Q: A phenylalanine follows a proline in one loop of the site on our target, the YqcC-like domain-containing protein from Reinekea. The binder is a 75-residue minibinder.

The target reads: MSQDVCHLLDQCQALMERQNQWQTIAPLPRKLMSTAPFMVDTLSFLEWFQWVYIARLRALIEAGQPLPQGALVAPYAEESLKADGAENPELIALIRQLDELI

The starting binder reads: SEEEEKELKKALKMLKEGRDDKEIMSEAIKLLVRLIRKYPKETKKIYNNEGFFEGIFSVEELIKAVKAMLKIVSQ

The two are predicted to dock like this:
């Protein structure tokens, strides 16, 4: 379970790196403190995905803590990327696999 | 608008009847994302759940979110 999730997260990062969408400079801390759904008022989906979703899952795995259940990120990803004109079927397919494991 | 209300009422009914059906939940999330982007100011005021919208959904949390959005669009 945790190894499969970690493997999928690595694939997401590798894909985003190939697409030049992986950031090396974190968003301002104030943007990460948003209480809006998916931090939609301060972060793009790709920023939220990298700095919130992936980062938190990796931290939980490294700490040996249980992963959250019932995550449905793929519909959020699909709708958000469509609205931004940045559809990414390959990334969505990986996110769907993550949604199925978690 | 009246169309948005109709969509939300349909989603609410399906969530209550679907008992954690992931496809029903997925469609509700897509609807919510569209409306959140349309009503960002109102959404921020009403949706006060720091953990909910980080991609972790229960059907109960989705029902609450749909009800809150219905309140927004029915004004």

How should I take what you say about them?

A: Every structure and binding effect here is predicted by computation, and none is measured. Each mutant is compared with the template, the best design so far.

Q: What does p.Val33Arg + p.Ile36Met do to the binder?

A: It is computed to be unfavorable. In the template's second helix, Val33 rests against target Tyr76 and Glu79, and Ile36 against target Pro37. The mutant cannot be placed reliably, so neither change can be singled out.

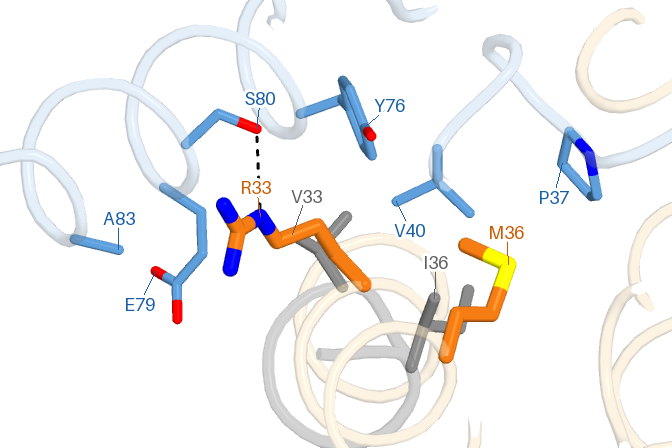
The site of p.Val33Arg + p.Ile36Met near target Pro37, Tyr76 and Glu79, with old side chains gray, new ones orange and target residues blue. In every panel, a dashed line is a polar contact in that particular model; the description keeps to bonds found in a majority of the models.

Q: And p.Lys22Gly + p.Phe57Val?

A: The modelled interaction gets weaker, again without a trustworthy pose. Binder Lys22 only grazes the target, but Phe57, in a loop, lies against target Phe38 and makes a backbone hydrogen bond to Gly70. Losing that ring may matter, as may glycine's tendency to loosen a helix.

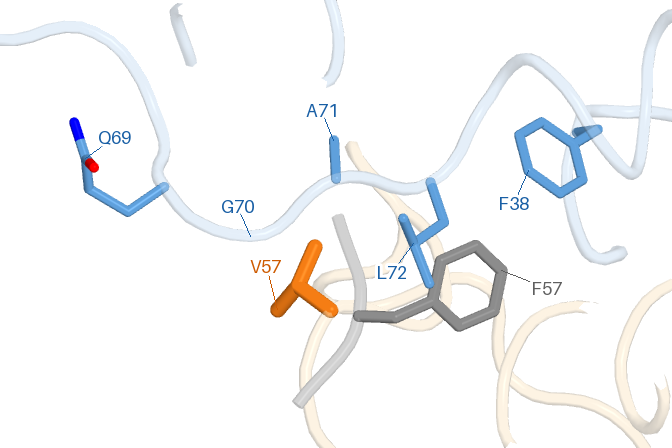
The p.Phe57Val change beside target Phe38 and Gly70.

Q: What about p.Ile36Trp?

A: That is predicted to be helpful, and it becomes the template. Isoleucine touches target Pro37, whereas tryptophan also reaches Phe38. Its broad ring probably covers more of this nonpolar loop.

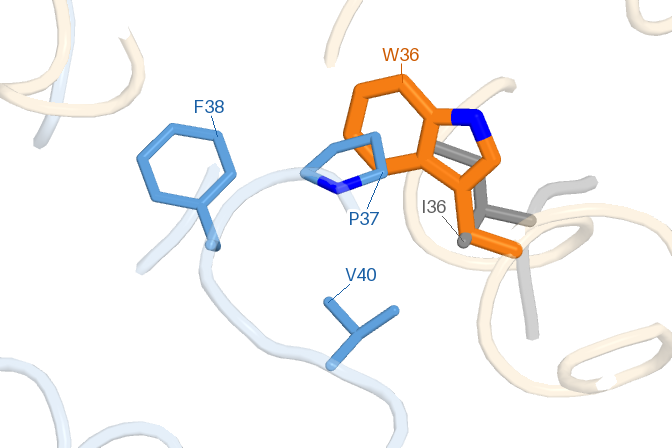
The p.Ile36Trp change with target Pro37, Phe38 and Val40.

Q: How does p.Arg34Lys + p.Tyr47Ala + p.Gly51Ser fare?

A: It is inferior by the score. Binder Lys34 still touches target Glu79 but lacks arginine's salt bridge. In the binder's loop, Ala47 hardly reaches target Pro37, which tyrosine lies against. Position 51 has no lasting contact either way, so the first two changes are the likelier causes.

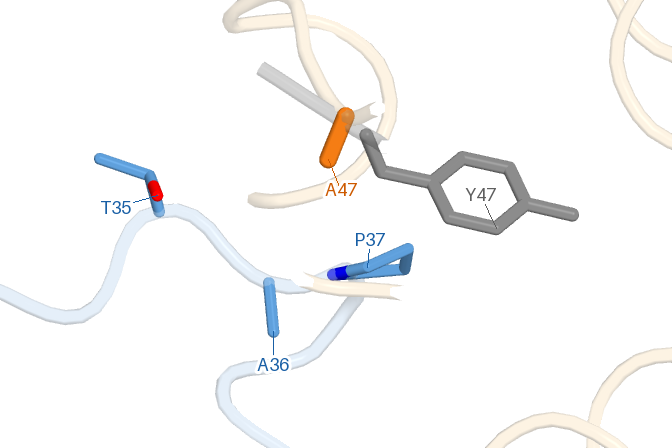
The p.Tyr47Ala change near target Thr35, Ala36 and Pro37.

Q: What happens with p.Arg37Gln?

A: The modelled interaction weakens. Glutamine keeps the hydrogen bond to target Ser80 but, being neutral, cannot keep the salt bridge to Asp84. This suggests that the charge matters at this spot on the binder's second helix.

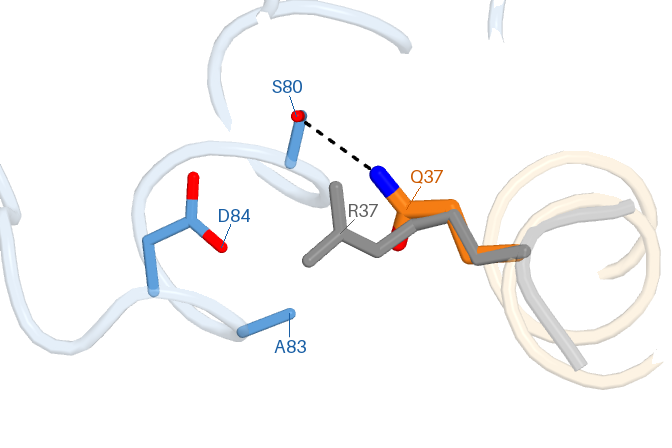
The p.Arg37Gln change facing target Ser80, Ala83 and Asp84.

Q: And p.Met25Ile + p.Trp36Met + p.Tyr47Trp?

A: It is computed to be strongly unfavorable. In the template, Met25 meets target Leu72, Trp36 covers Pro37 and Phe38, and Tyr47 also meets Pro37. The mutant has no dependable pose. Removing Trp36 is a plausible cause, but it is not isolated here.

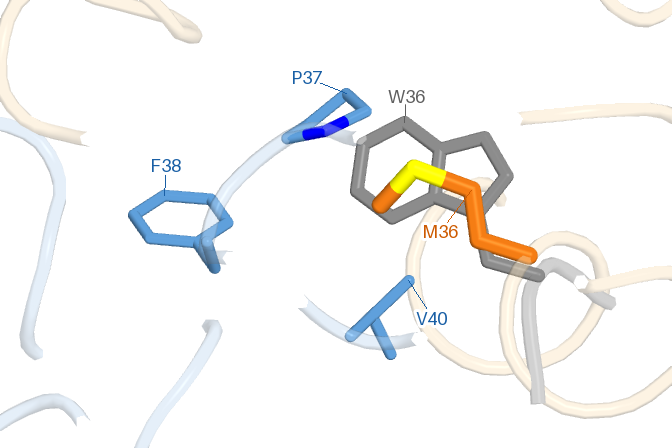
The p.Trp36Met change beside target Pro37, Phe38 and Val40.

Q: What does p.Trp36Val do by itself?

A: It is predicted to be harmful. Valine touches target Val40 and gives up Pro37 and Phe38. Since isoleucine also trails tryptophan, a nonpolar side chain here apparently needs size as well.

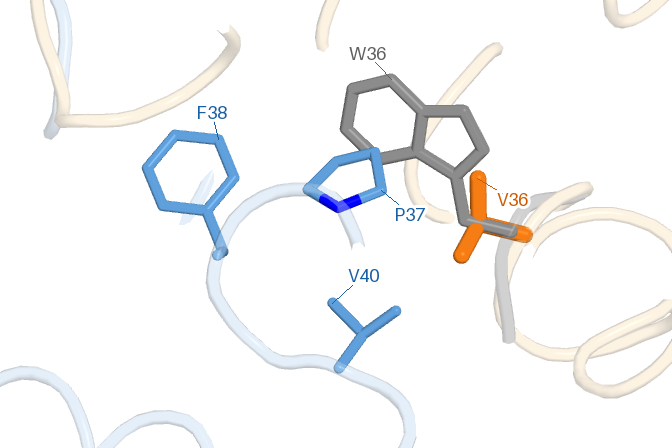
The p.Trp36Val change with target Pro37, Phe38 and Val40.

Q: What about p.Met25Gln + p.Phe53Ala?

A: The modelled interaction gets stronger, and both changes enter the template. Binder Gln25 touches target Leu72 as methionine does. In the fourth helix, Ala53 trades phenylalanine's contact with target Pro37 for Thr35 and Met39, plus a backbone hydrogen bond to Trp48.

Binder Phe52 gains a backbone bond to target Phe38, and Arg37 reaches Ala83, though binder Gly55 loses its backbone bond to Leu72. Less bulk may let this helix settle closer, but neither change is tested alone.

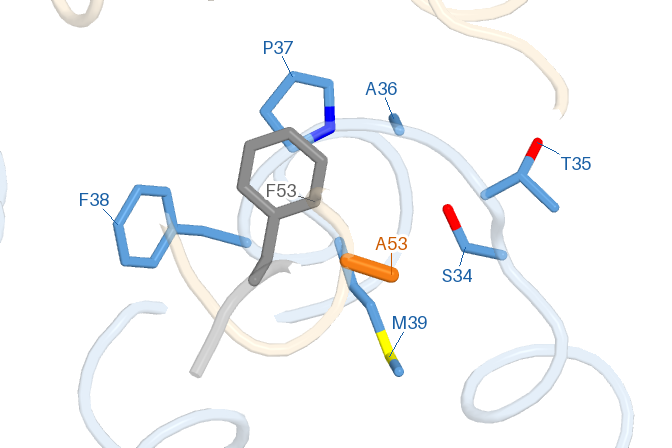
The p.Phe53Ala change along the target loop from Ser34 to Met39.

Q: How about p.Phe52Gln + p.Glu54Met?

A: The pair is predicted to be harmless, with no clear gain, so the template stays. Binder Gln52 keeps the contact with target Pro37 and the backbone bond to Phe38. Met54 still lies against target Val52 and Arg56, without glutamate's salt bridge to the latter. Binder Gly55 regains its bond to Leu72, which may compensate.

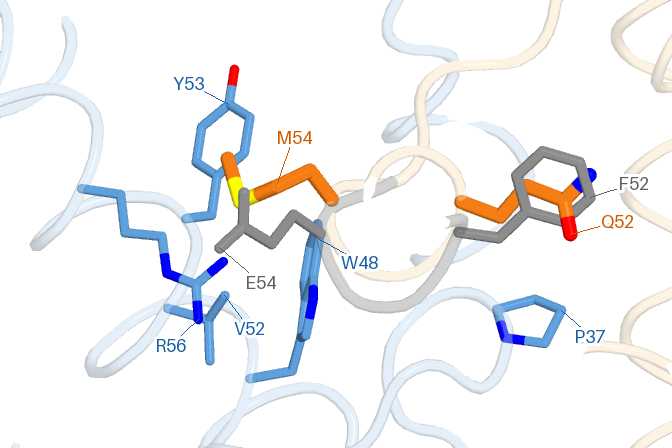
The site of p.Phe52Gln + p.Glu54Met, with target Pro37, Val52 and Arg56.

Q: And p.Tyr47Met + p.Gly51Lys + p.Glu54Met?

A: This mutant is superior by the score and takes over as the template. Binder Met47 keeps the contact with target Pro37, while Met54 leaves Val52 and Arg56 for target Tyr53. Lys51 has no stable contact, though it may suit the helix better than glycine.

Binder Ile29 and Val33 now reach target Phe38, and Gly55 bonds to Leu72, while binder Lys22 and Arg37 lose contact with Leu72 and Ala83, respectively. Closer packing around Phe38 may explain the gain, which cannot be assigned to one change.

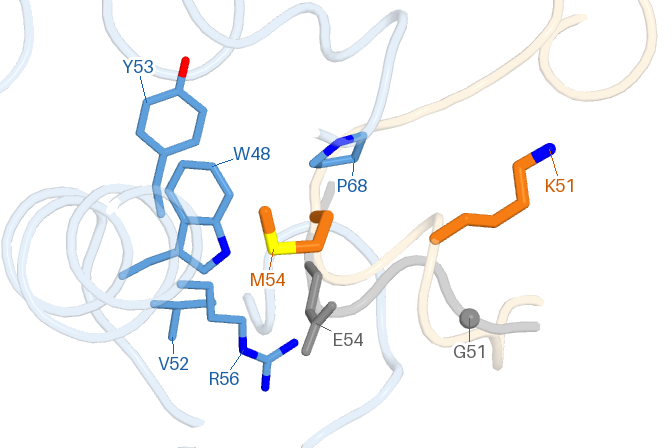
The p.Gly51Lys and p.Glu54Met changes near target Val52, Tyr53 and Arg56.

Q: What does p.Ser26Ala + p.Lys44Ala do?

A: It is computed to be favorable, and both changes are kept. Binder Ala26 touches target Pro75, as serine does. In the third helix, Ala44 rests against target Asp41 in place of lysine's salt bridge. The contacts do not explain the gain, though alanine's liking for helices could contribute.

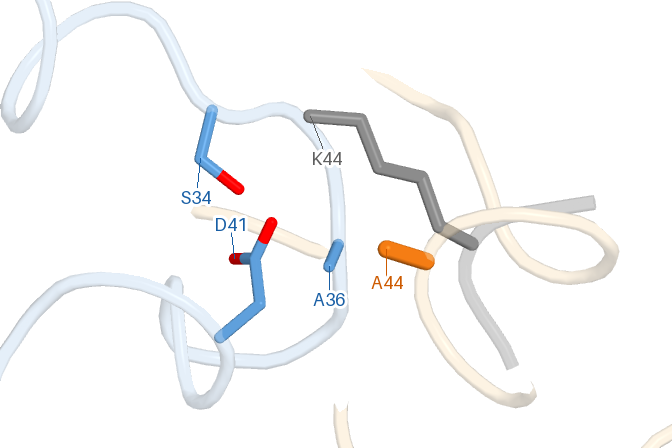
The p.Lys44Ala change near target Ser34, Ala36 and Asp41.

Q: What about p.Trp36Val + p.Arg37His?

A: The modelled interaction gets much weaker. Binder Val36 touches target Pro37 and Val40 but misses Phe38. His37 also meets Val40, giving up Ser80 and the Asp84 salt bridge. Binder contacts with target Asp41 and Thr35 vanish too. Each position suffers when changed alone, so the losses probably add up.

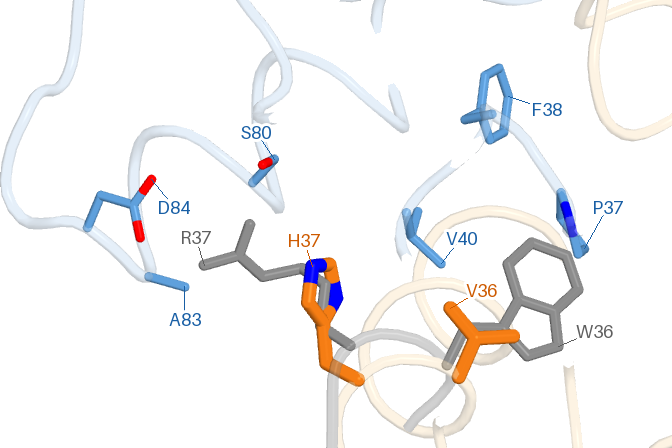
The site of p.Trp36Val + p.Arg37His, with target Pro37, Phe38, Val40, Ser80 and Asp84.

Q: And p.Arg34Lys + p.Arg37Glu?

A: That is predicted to be very harmful. Binder Lys34 no longer holds target Glu79, and Glu37 merely brushes Val40, so both arginine salt bridges disappear. A negative charge is presumably repelled by this acidic target helix, and lysine's positive charge does not preserve the pairing at position 34.

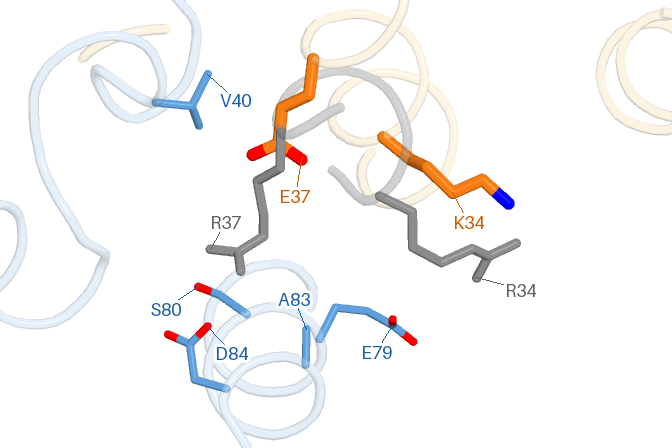
The site of p.Arg34Lys + p.Arg37Glu, with target Glu79, Ser80 and Asp84.

Q: How does p.Met54Phe fare?

A: It is about level by the score and is not adopted. Methionine touches target Tyr53, and phenylalanine adds Val52, Arg56, Leu57, Pro68 and Ala71. The wider contact brings no predicted advantage, for reasons the contacts do not reveal.

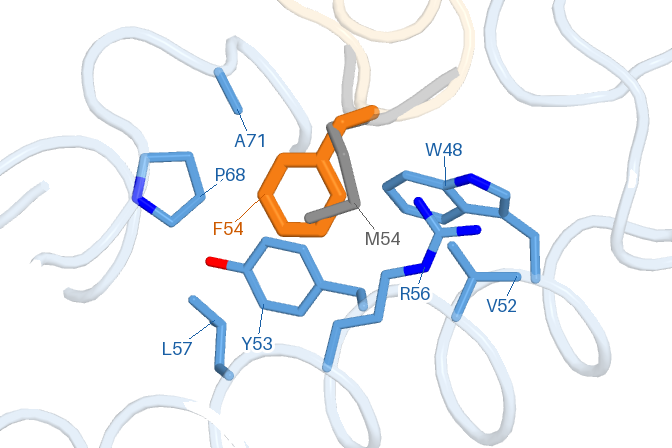
The p.Met54Phe change among target Val52, Tyr53, Arg56, Leu57, Pro68 and Ala71.

Q: What happens with p.Phe52Pro + p.Ala53Gln?

A: The mutant is far inferior by the score. Both positions keep their contacts, including backbone bonds to target Phe38 and Trp48. However, binder Asn48 and Asn49 lose their hydrogen bonds to target Thr35, and Glu50 stops touching it. Proline's rigidity or glutamine's bulk may distort the stretch leading into the fourth helix.

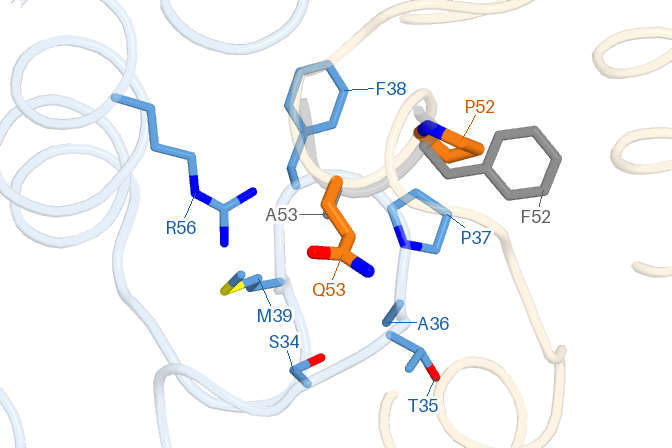
The site of p.Phe52Pro + p.Ala53Gln, with target Thr35, Pro37, Phe38 and Met39.

Q: And p.Arg34Phe?

A: It is computed to be unfavorable. The ring still lies against target Glu79 but cannot form a salt bridge. As with the lysine mutants, the decline accompanies the loss of that pairing, which arginine's long reach and forked tip seem to suit.

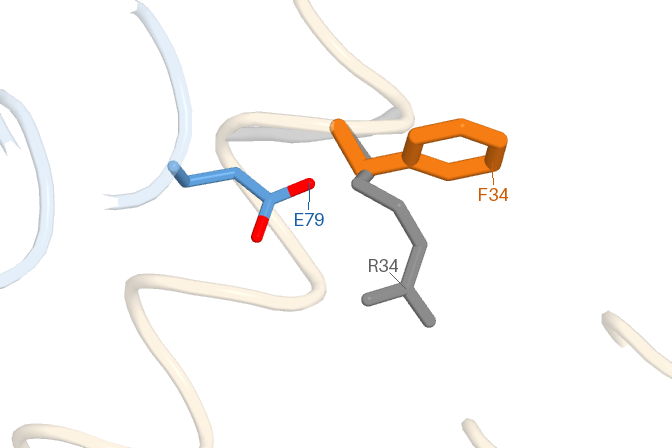
The p.Arg34Phe change next to target Glu79.

Q: What about p.Ile29Thr + p.Phe52Thr?

A: The modelled interaction is weaker. Binder Thr29 keeps target Pro75 but loses Phe38 and Leu72. Thr52 retains the backbone bond to Phe38 but leaves Pro37. Binder Val33 also loses Phe38, and a few new contacts elsewhere do not make up the difference. Threonine is probably too small or polar at one or both positions.

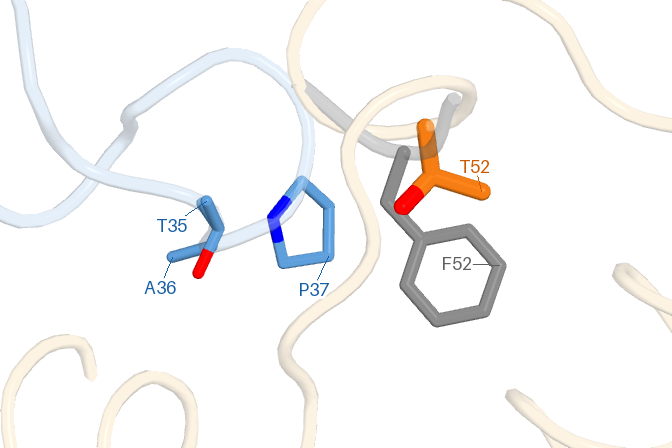
The p.Phe52Thr change near target Thr35, Ala36 and Pro37.

Q: Which design is best overall?

A: It is the template carrying p.Met25Gln + p.Ser26Ala + p.Ile36Trp + p.Lys44Ala + p.Tyr47Met + p.Gly51Lys + p.Phe53Ala + p.Glu54Met. It is far superior to the start by the score, and its interface is predicted with confidence.

Its sequence is: SEEEEKELKKALKMLKEGRDDKEIQAEAIKLLVRLWRKYPKETAKIMNNEKFAMGIFSVEELIKAVKAMLKIVSQ

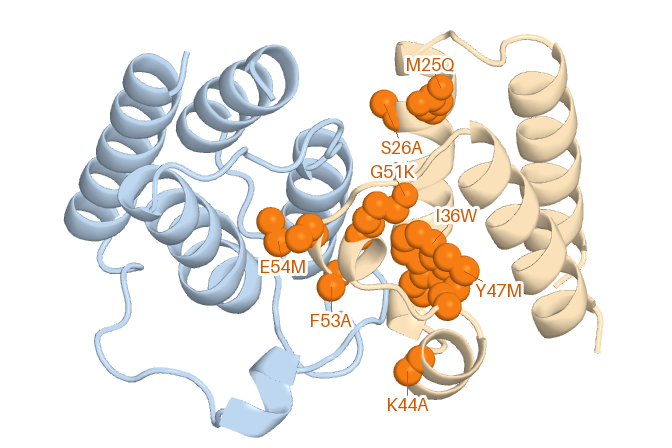
The whole final complex, with the target pale blue, the binder pale orange and side chains that differ from the start as orange spheres.

Q: So what does this target want from a binder?

A: The predictions favor nonpolar cover for target Pro37 and Phe38, with a large ring at binder position 36, supported by Ile29, Val33, Met47, Phe52 and Phe57. They also favor arginines at binder positions 34 and 37, paired with target Glu79 and Asp84. Binder Lys30 pairs with neighboring Glu78, though it is never varied.

The stretch from binder Asn48 to Gly55 supplies hydrogen bonds to target Thr35, Phe38, Trp48 and Leu72. Alanine fits at binder positions 26, 44 and 53, on evidence from combined changes only, and position 54 accepts methionine or phenylalanine.

The predictions argue against shrinking binder Trp36, replacing either arginine, or facing the acidic helix with a negative charge. Less certainly, they discourage threonines at 29 and 52 together, and proline at 52 combined with a larger residue at 53.